A methionine on the helical surface of an HPt domain-containing protein from Sphingobacterium lay at the heart of the site, where CDR1 and CDR3 of a 123-residue nanobody met this target. All structures and binding outcomes described here were computed, and none was measured.

Target sequence: MPYKIINPDIIKKSMMGNPSLVKQFVEMYLEQSPIDFQALLSGMNNGDKKVIRDSAHHIKPTMQYIGASTLSTAFQELENMGRDELEMDIINTKFQELKLNFELMLEELRSFIIENDKDIK

Starting nanobody sequence: EVQLVESGGGVVQPGGSLRLSCAASGFTSGIPAMYWYRQAAGIERELIASISYGFRTKYVDSVKGRFTISRDNSENTMYLQMNSLRAEDTGLYYCASLQWDYGDDSFSVYYYWGQGTLVTVSS

Backbone model:
């Protein structure tokens, strides 16, 4: 299955090519990243641009570990919009696109674990 | 500096029980996940059990039903209760931990190992 968001080669390299470490990291990331995303969602719901900025800033560097450069760029843009205090309708348009890609990232990571399990003997 | 120290290993007869402990120190925040591995002579280390910060547990089939992993987050300690021990459970048991570090504009992942505690199941 071609991945649109994550990069399996980068994930494997981040874990020194060890399939068991890859599985452990991705399982934890699947548990933690929705929690980190919930903080951003709360900022969006309250129109709190400081929370939007800070939450996007917090999540952004984790995207490099999973090779999600498109999401990394999107979180940077959202951080900038929050910092520059753009109107919420503009921020929300970007957020909705980002949210769909974040959800796709989670689905891709779940599929990747299944494929990576075939390499664990 | 994170340190993991296992204890509780020993010699036990088949069918016996042991409880291993892994004391963790040096973490600046909670430990997201902890793991038990075992290594029999001439074999690669094998992950046998895991427990998340939220107490979600997983086991390999060979120990399921016999081993129970648990953690005490207030003491930064993980335990492995091993019941119905078999000769094939003999080996060096390691605890491990995956630590996440959120920096200002960075993210790092660290994997820590203990030194191991020996379990011998001998008739």
């Amino acid at each position: 299955m071609p991945y649109k968001i994550i990069n399996p080669d980068i994930i494997k390299k981040s874990m020194m090519g060890n399939p068991s470490l890859v599985k452990q990291f991705v399982e934890m990331y699947l548990e933690q990243s929705p929690i980190d995303f919930q903080a951003l969602l709360s900022g969006m719901n309250n129109g709190d641009k400081k929370v939007i900025r800070d939450s996007a800033h917090h999540i952004k560097p984790t995207m490099q570990y999973i090779g999600a450069s498109t999401l990394s760029t999107a979180f940077q843009e959202l951080e900038n919009m929050g910092r520059d205090e753009l109107e919420m309708d503009i921020i929300n348009t970007k957020f909705q696109e980002l949210k769909l890609n974040f959800e796709l990232m989670l689905e891709e990571l779940r599929s990747f674990i299944i494929e990576n399990d075939k390499d664990i003997k | 500096e994170v340190q993991l120290v296992e204890s509780g290993g020993g010699v036990v007869q088949p069918g016996g029980s042991l409880r291993l402990s892994c004391a963790a120190s040096g973490f600046t925040s909670g430990i997201p996940a902890m793991y038990w591995y075992r290594q029999a002579a001439g074999i690669e280390r094998e992950l046998i059990a895991s427990i998340s910060y939220g107490f979600r547990t997983k086991y390999v089939d060979s120990v399921k039903g016999r081993f129970t992993i648990s953690r005490d987050n207030s003491e930064n300690t993980m335990y492995l209760q091993m019941n119905s021990l078999r000769a094939e459970d003999t080996g060096l048991y390691y605890c491990a931990s995956l630590q996440w570090d959120y920096g200002d504009d960075s993210f790092s992942v660290y994997y820590y190992w203990g030194q191991g505690t020996l379990v011998t199941v001998s008739s």

Residues were numbered sequentially along each chain, without an antibody numbering scheme. Each design was built from and compared with the parent sequence, meaning the best design up to that point.

The first design combined P32Y, F107L and Y111H. Binder Pro32 had rested on target Met28, Phe107 on target Phe25, Pro61, Thr62 and Tyr65, and Tyr111 on target Leu21 and Gln24, hydrogen bonding to the latter. It was a far poorer predicted binder, with no reliable pose, and no single replacement could be blamed.

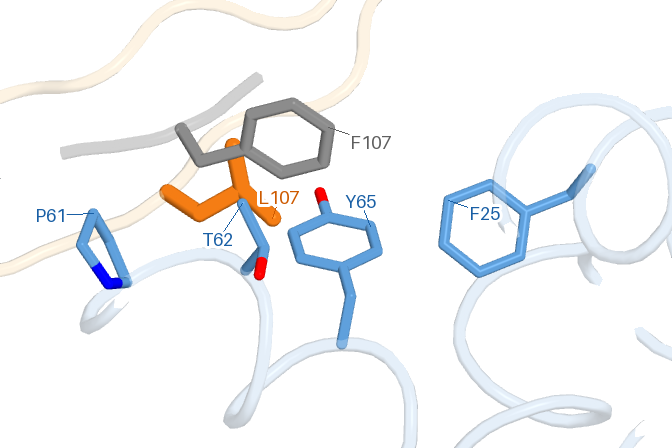
F107L is shown beside target Phe25, Pro61, Thr62 and Tyr65, with the old side chain in gray, the new one in orange and target residues in blue. Here and below, any dashes link polar atoms that lie close in one sampled model; the text follows the consensus of the predictions, so the two can differ.

S108M lengthened a CDR3 serine that had only grazed target Tyr65. The result was a much poorer predicted binder that could not be placed with confidence. So slight a contact did not explain the loss, although the loop may have needed a small residue here.

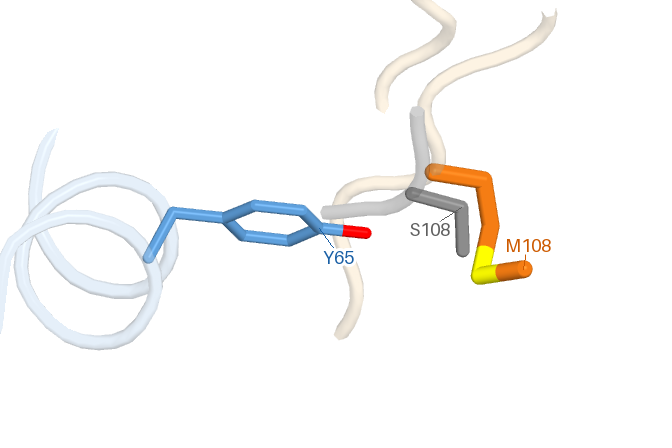
S108M is shown with target Tyr65.

V109F altered the neighboring valine, which had nestled against target Met15, Phe25 and Tyr65 and made a backbone hydrogen bond to Tyr65. This design was a far poorer predicted binder. Its pose was uncertain, but a phenyl ring was probably too large for the hydrophobic recess.

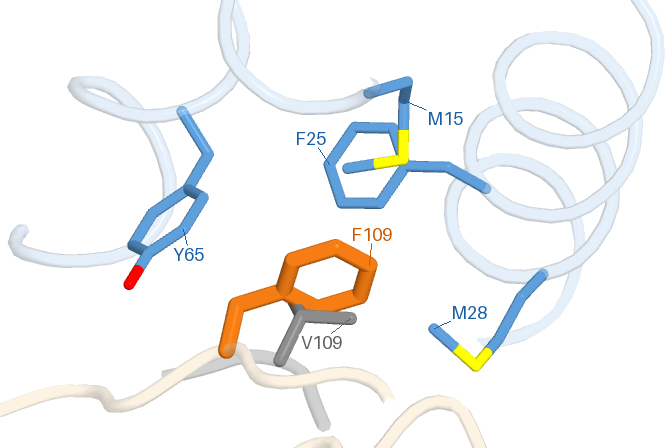
V109F is shown among target Met15, Phe25, Met28 and Tyr65.

K58H, F107Q and V109I were made together. Binder Lys58 in CDR2 had formed a salt bridge with target Glu27, while Phe107 and Val109 covered the patch around target Tyr65. A much poorer predicted binder resulted, without a dependable pose. Lost charge, lost aromatic packing or crowding could each have contributed.

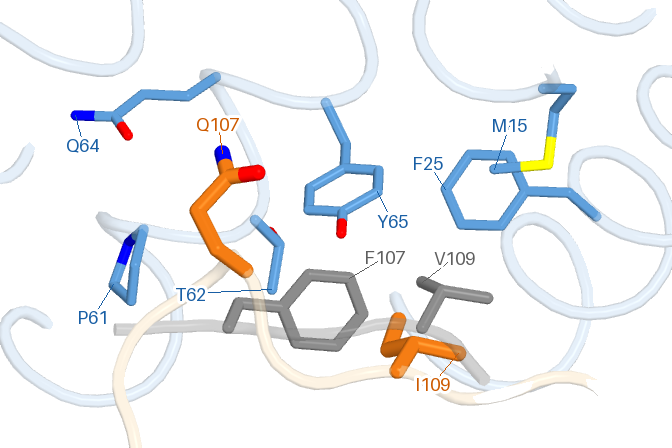
V109I and F107Q are overlaid on the parent pose, near target Met15, Phe25, Pro61 and Tyr65.

P32N replaced the CDR1 proline that lay against target Met28. It gave a far better predicted binder and became the parent sequence. Asn32 hardly reached Met28, but binder Gly54 gained a backbone hydrogen bond to target Glu31, Leu98 met target Gln24, and Asp105 hydrogen bonded to target His57. Meanwhile, binder Ala33, Asp105 and Phe107 lost contact with target Met28, Lys60 and Phe25, respectively. Removing the rigid proline may have let the loops settle more favorably.

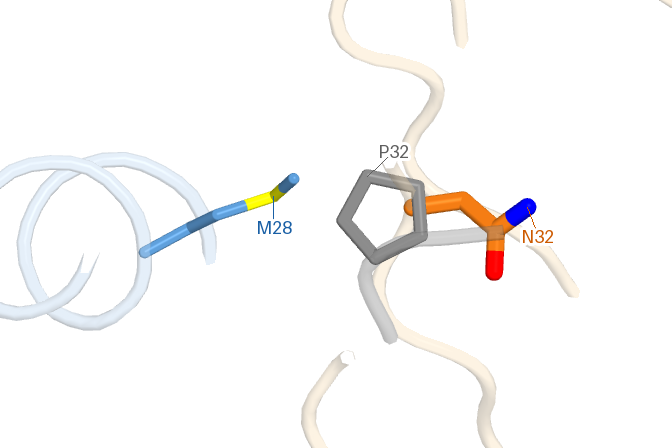
P32N is shown beside target Met28.

W100F reduced the CDR3 ring that had lain across target Phe25, Met28, Tyr29 and Gln32. The design was a far poorer predicted binder and had no trustworthy pose. In this sequence background, the broader indole surface may have been needed to seat the loop.

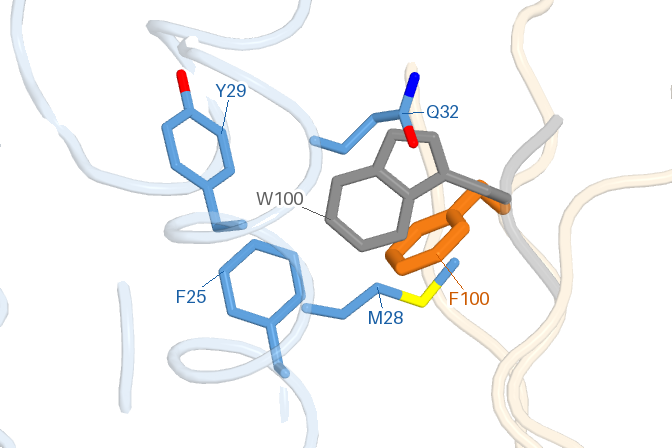
W100F is overlaid on the parent pose, with target Phe25, Met28, Tyr29 and Gln32.

R56G removed a CDR2 side chain that had both leaned on target Glu31 and formed a salt bridge with it. This yielded a much poorer predicted binder of uncertain placement. Loss of the charge pair was a likely cause, perhaps compounded by the flexibility of glycine.

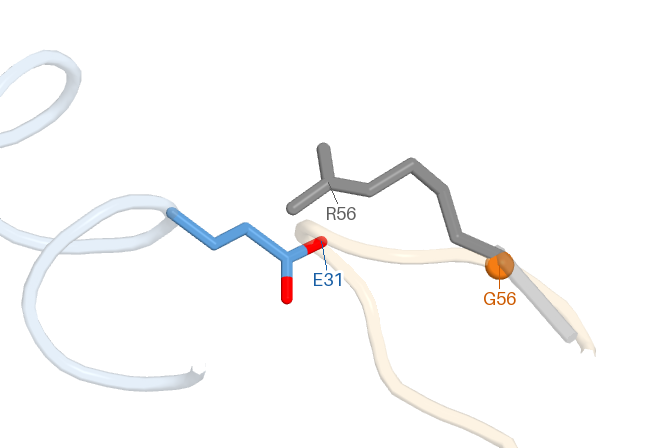
R56G is overlaid on the parent pose, beside target Glu31.

Y111F took the hydroxyl from the CDR3 tyrosine that had touched target Leu21 and Gln24 and hydrogen bonded to Gln24. A far poorer predicted binder emerged, with no well-defined pose. A wholly nonpolar side chain may have been ill suited to a position beside the glutamine amide.

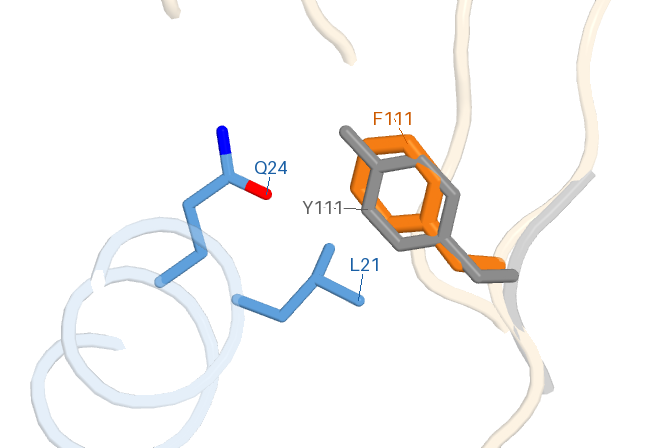
Y111F is overlaid on the parent pose, with target Leu21 and Gln24.

Y35H exchanged the CDR1 tyrosine resting on target Gln24. It was a much poorer predicted binder than the parent sequence. His35 kept that contact and added a hydrogen bond, but binder Tyr111 lost both its packing and its hydrogen bond with Gln24. The new bond apparently did not compensate for disturbing the arrangement around the glutamine.

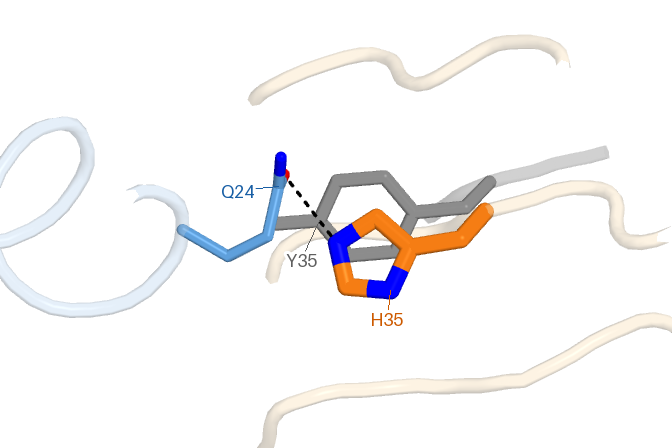
Y35H is shown beside target Gln24.

I31P changed a CDR1 isoleucine that had contacted target Gln32. This design was a better predicted binder and was carried forward, together with Asn32. Pro31 lay against target Met28 as well as Gln32, although binder Arg56 no longer packed against target Glu31. The compact ring probably helped cover the methionine and may have steadied the loop.

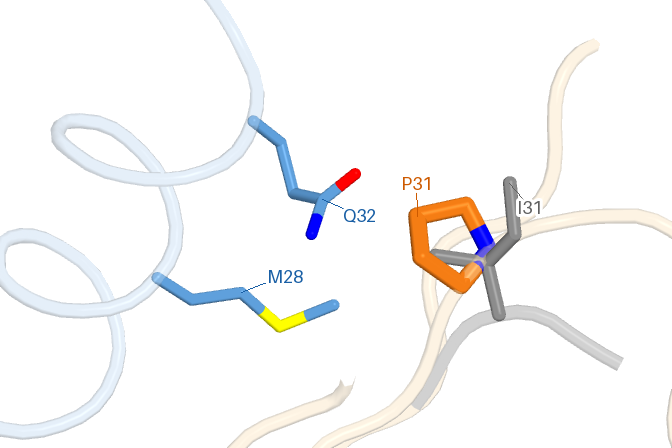
I31P is shown with target Met28 and Gln32.

W100S put serine in place of the tryptophan spanning target Phe25, Met28, Tyr29 and Gln32. The outcome was a far poorer predicted binder that lacked a credible pose. A small polar side chain presumably left this largely hydrophobic surface uncovered.

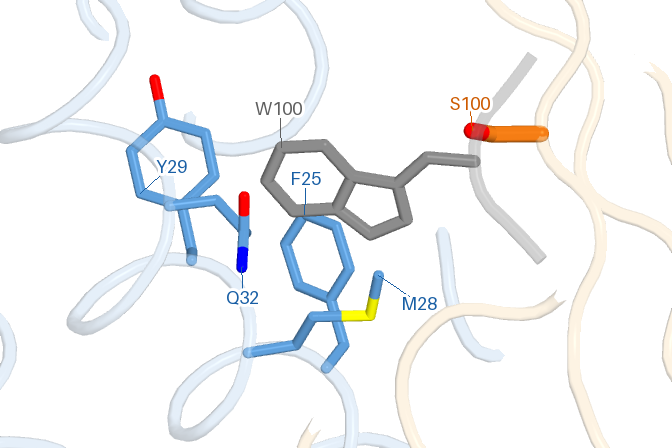
W100S is overlaid on the parent pose, with target Phe25, Met28, Tyr29 and Gln32.

Y53P replaced a CDR2 tyrosine that had only brushed target Glu31 and Gln32. The design was neither a better nor a poorer predicted binder to any clear degree, and the parent sequence was retained. Pro53 sat against target Met28 and Gln32, but this closer packing brought no evident benefit alone.

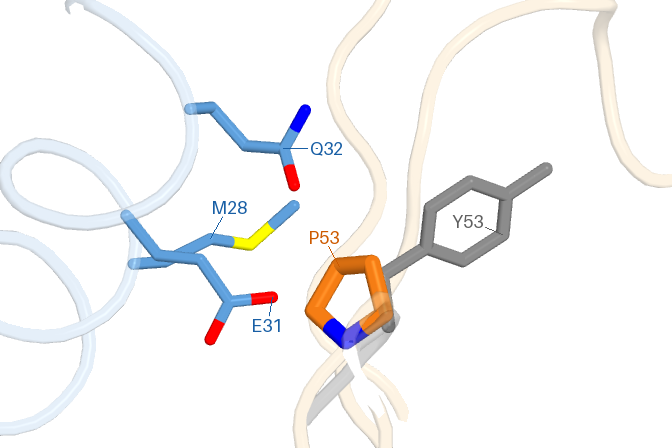
Y53P is shown with target Met28, Glu31 and Gln32.

N32Y, Y53P and W100F were then combined. Binder Asn32 had skimmed target Met28, Tyr53 had skimmed target Glu31 and Gln32, and Trp100 had covered target Phe25, Met28, Tyr29 and Gln32. The combination was a better predicted binder and became the parent sequence. Tyr32 stayed marginal, Pro53 pressed on Met28 and Gln32, Phe100 kept the partners of the tryptophan, and binder Tyr102 gained packing against target Asp36. Prolines at binder positions 31 and 53 may have supplied enough cover around Met28 to permit the smaller ring, which had fared badly earlier, but no single replacement could be credited.

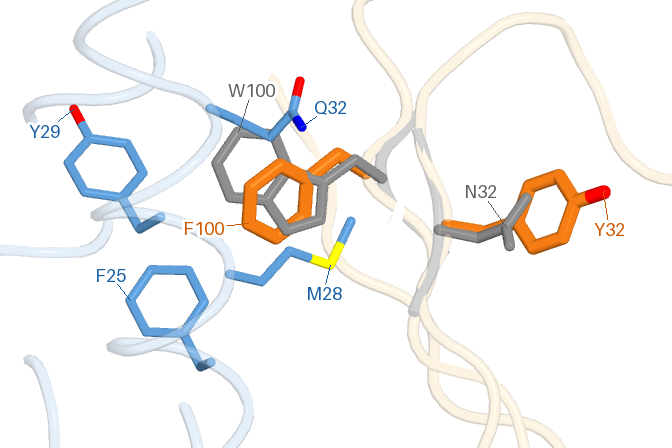
W100F and N32Y are shown with target Phe25, Met28, Tyr29 and Gln32.

Another design carried Y35H, Y102F and S106T. Binder Tyr35 had rested on target Gln24, Tyr102 had contacted target Asp36 and His58 with a hydrogen bond to Asp36, and Ser106 had scarcely reached target Pro61. It proved a far poorer predicted binder, with an unresolved pose. Y35H had already been harmful alone, and Phe102 lacked a hydroxyl to offer Asp36, but their effects could not be separated from that of S106T.

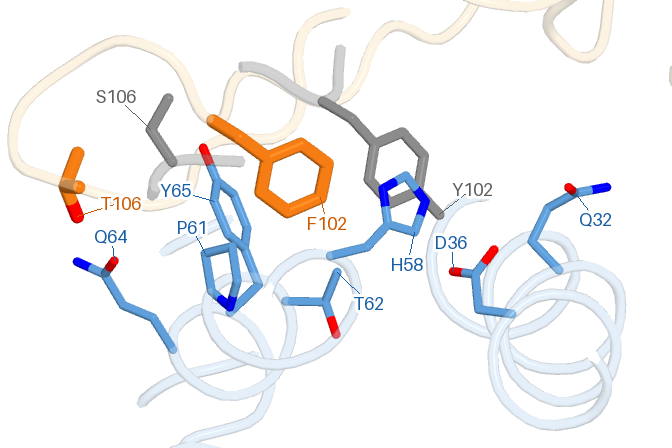
Y102F and S106T are overlaid on the parent pose, near target Asp36, His58, Pro61 and Thr62.

Y35T, S106I and V109Y altered the binder tyrosine on target Gln24, the serine near target Pro61, and the valine against target Met15, Phe25 and Tyr65. Together they produced a much poorer predicted binder that could not be reliably positioned. Crowding by Tyr109 would have been consistent with V109F, although the other replacements may also have mattered.

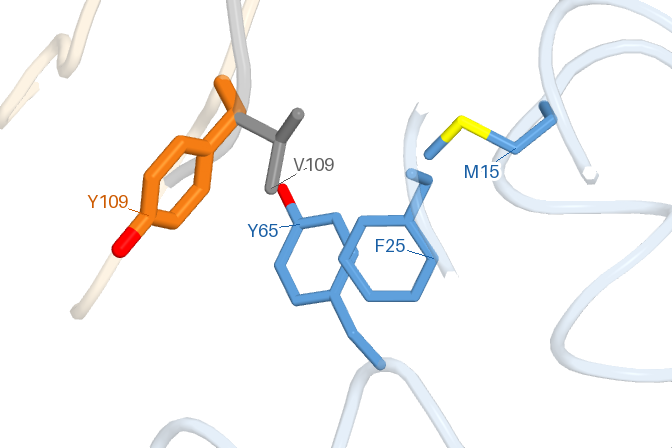
V109Y is overlaid on the parent pose, with target Met15, Phe25 and Tyr65.

P31H, K58R and D105H spanned all three CDRs. Binder Pro31 had lain on target Met28 and Gln32, Lys58 had paired with target Glu27, and Asp105 had paired with target Lys60 while making packing and backbone hydrogen-bond contacts with target His57. This was a poorer predicted binder. His31 hydrogen bonded to Gln32 but left Met28, Arg58 preserved the salt bridge, and His105 kept only the packing on His57. The losses at binder positions 31 and 105 seemed the likelier causes.

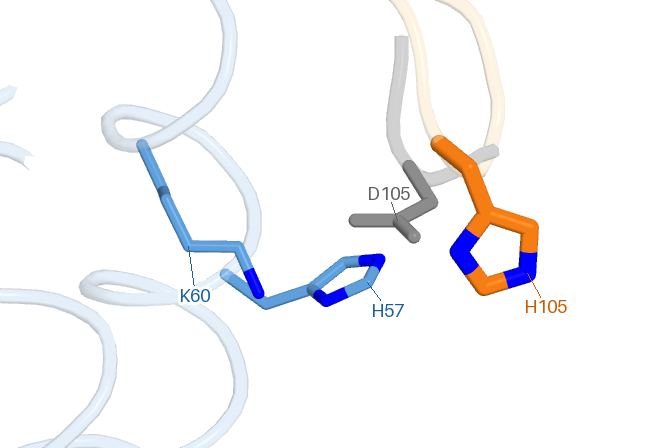
D105H is shown with target His57 and Lys60.

L98N replaced the CDR3 leucine lodged against target Gln24, Phe25 and Met28. The design was a far poorer predicted binder, and no convincing pose was obtained. Asparagine, though close to leucine in shape, probably paid a penalty for bringing an amide against the phenyl and thioether groups.

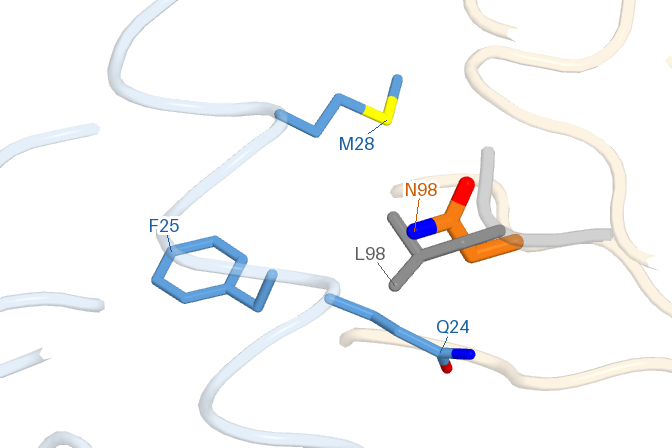
L98N is overlaid on the parent pose, with target Gln24, Phe25 and Met28.

Y111N shortened the binder side chain that had touched target Leu21 and hydrogen bonded to target Gln24. It was about as good a predicted binder as the parent sequence, which was kept. Asn111 still touched Leu21 but lacked the hydrogen bond, and binder Phe107 regained contact with target Phe25. That bond therefore appeared dispensable in this background, and its loss may not have fully explained the Y111F result.

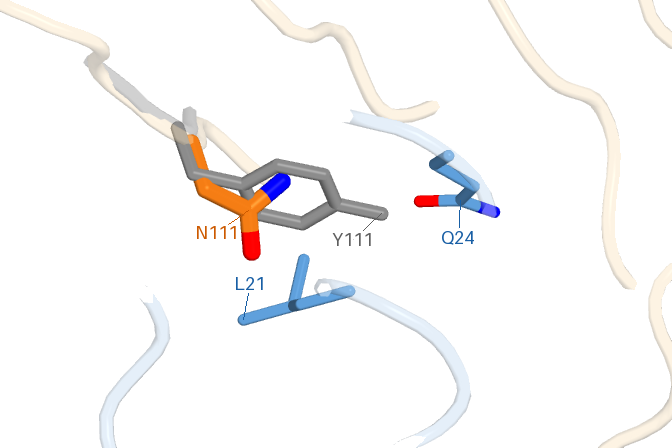
Y111N is shown with target Leu21 and Gln24.

The best design overall was the one that introduced N32Y, Y53P and W100F together. It differed from the start by I31P, P32Y, Y53P and W100F, and was a far better predicted binder than the start, with a confidently modelled interface.

Final nanobody sequence: EVQLVESGGGVVQPGGSLRLSCAASGFTSGPYAMYWYRQAAGIERELIASISPGFRTKYVDSVKGRFTISRDNSENTMYLQMNSLRAEDTGLYYCASLQFDYGDDSFSVYYYWGQGTLVTVSS

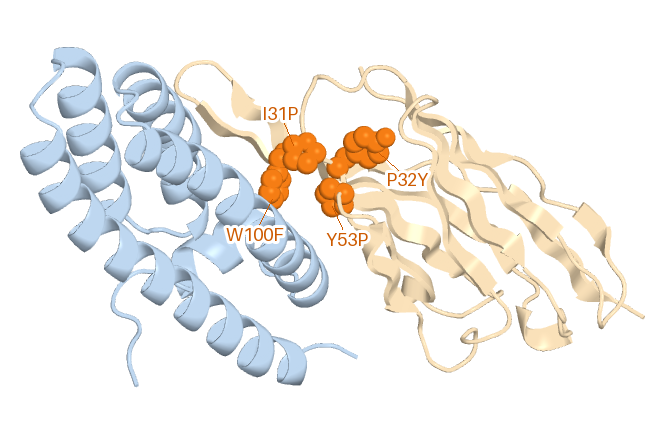
The whole final complex is shown with the target in pale blue, the binder in pale orange and the side chains that differ from the start as orange spheres.

Taken together, the predictions favored close hydrophobic cover of target Phe25 and Met28, supplied by binder Leu98, Pro31 and an aromatic ring at position 100. Phenylalanine served there only in the company of Pro31, Tyr32 and Pro53, and position 32 did better without proline. The patch around target Tyr65 favored a compact Val109 and a small Ser108, next to Phe107, which was replaced only in combinations.

Around this core, the favored designs matched the target's charges, with binder Arg56, Lys58 and Asp105 facing target Glu31, Glu27 and Lys60. They also placed binder Tyr102 on target Asp36, Tyr35 and framework Tyr37 on target Gln24, and a polar group at position 111, where asparagine roughly equalled tyrosine. The predictions disfavored bulkier side chains at binder positions 108 and 109, small polar ones at 98 and 100, histidine at 35, phenylalanine at 111, and removal of the arginine at 56.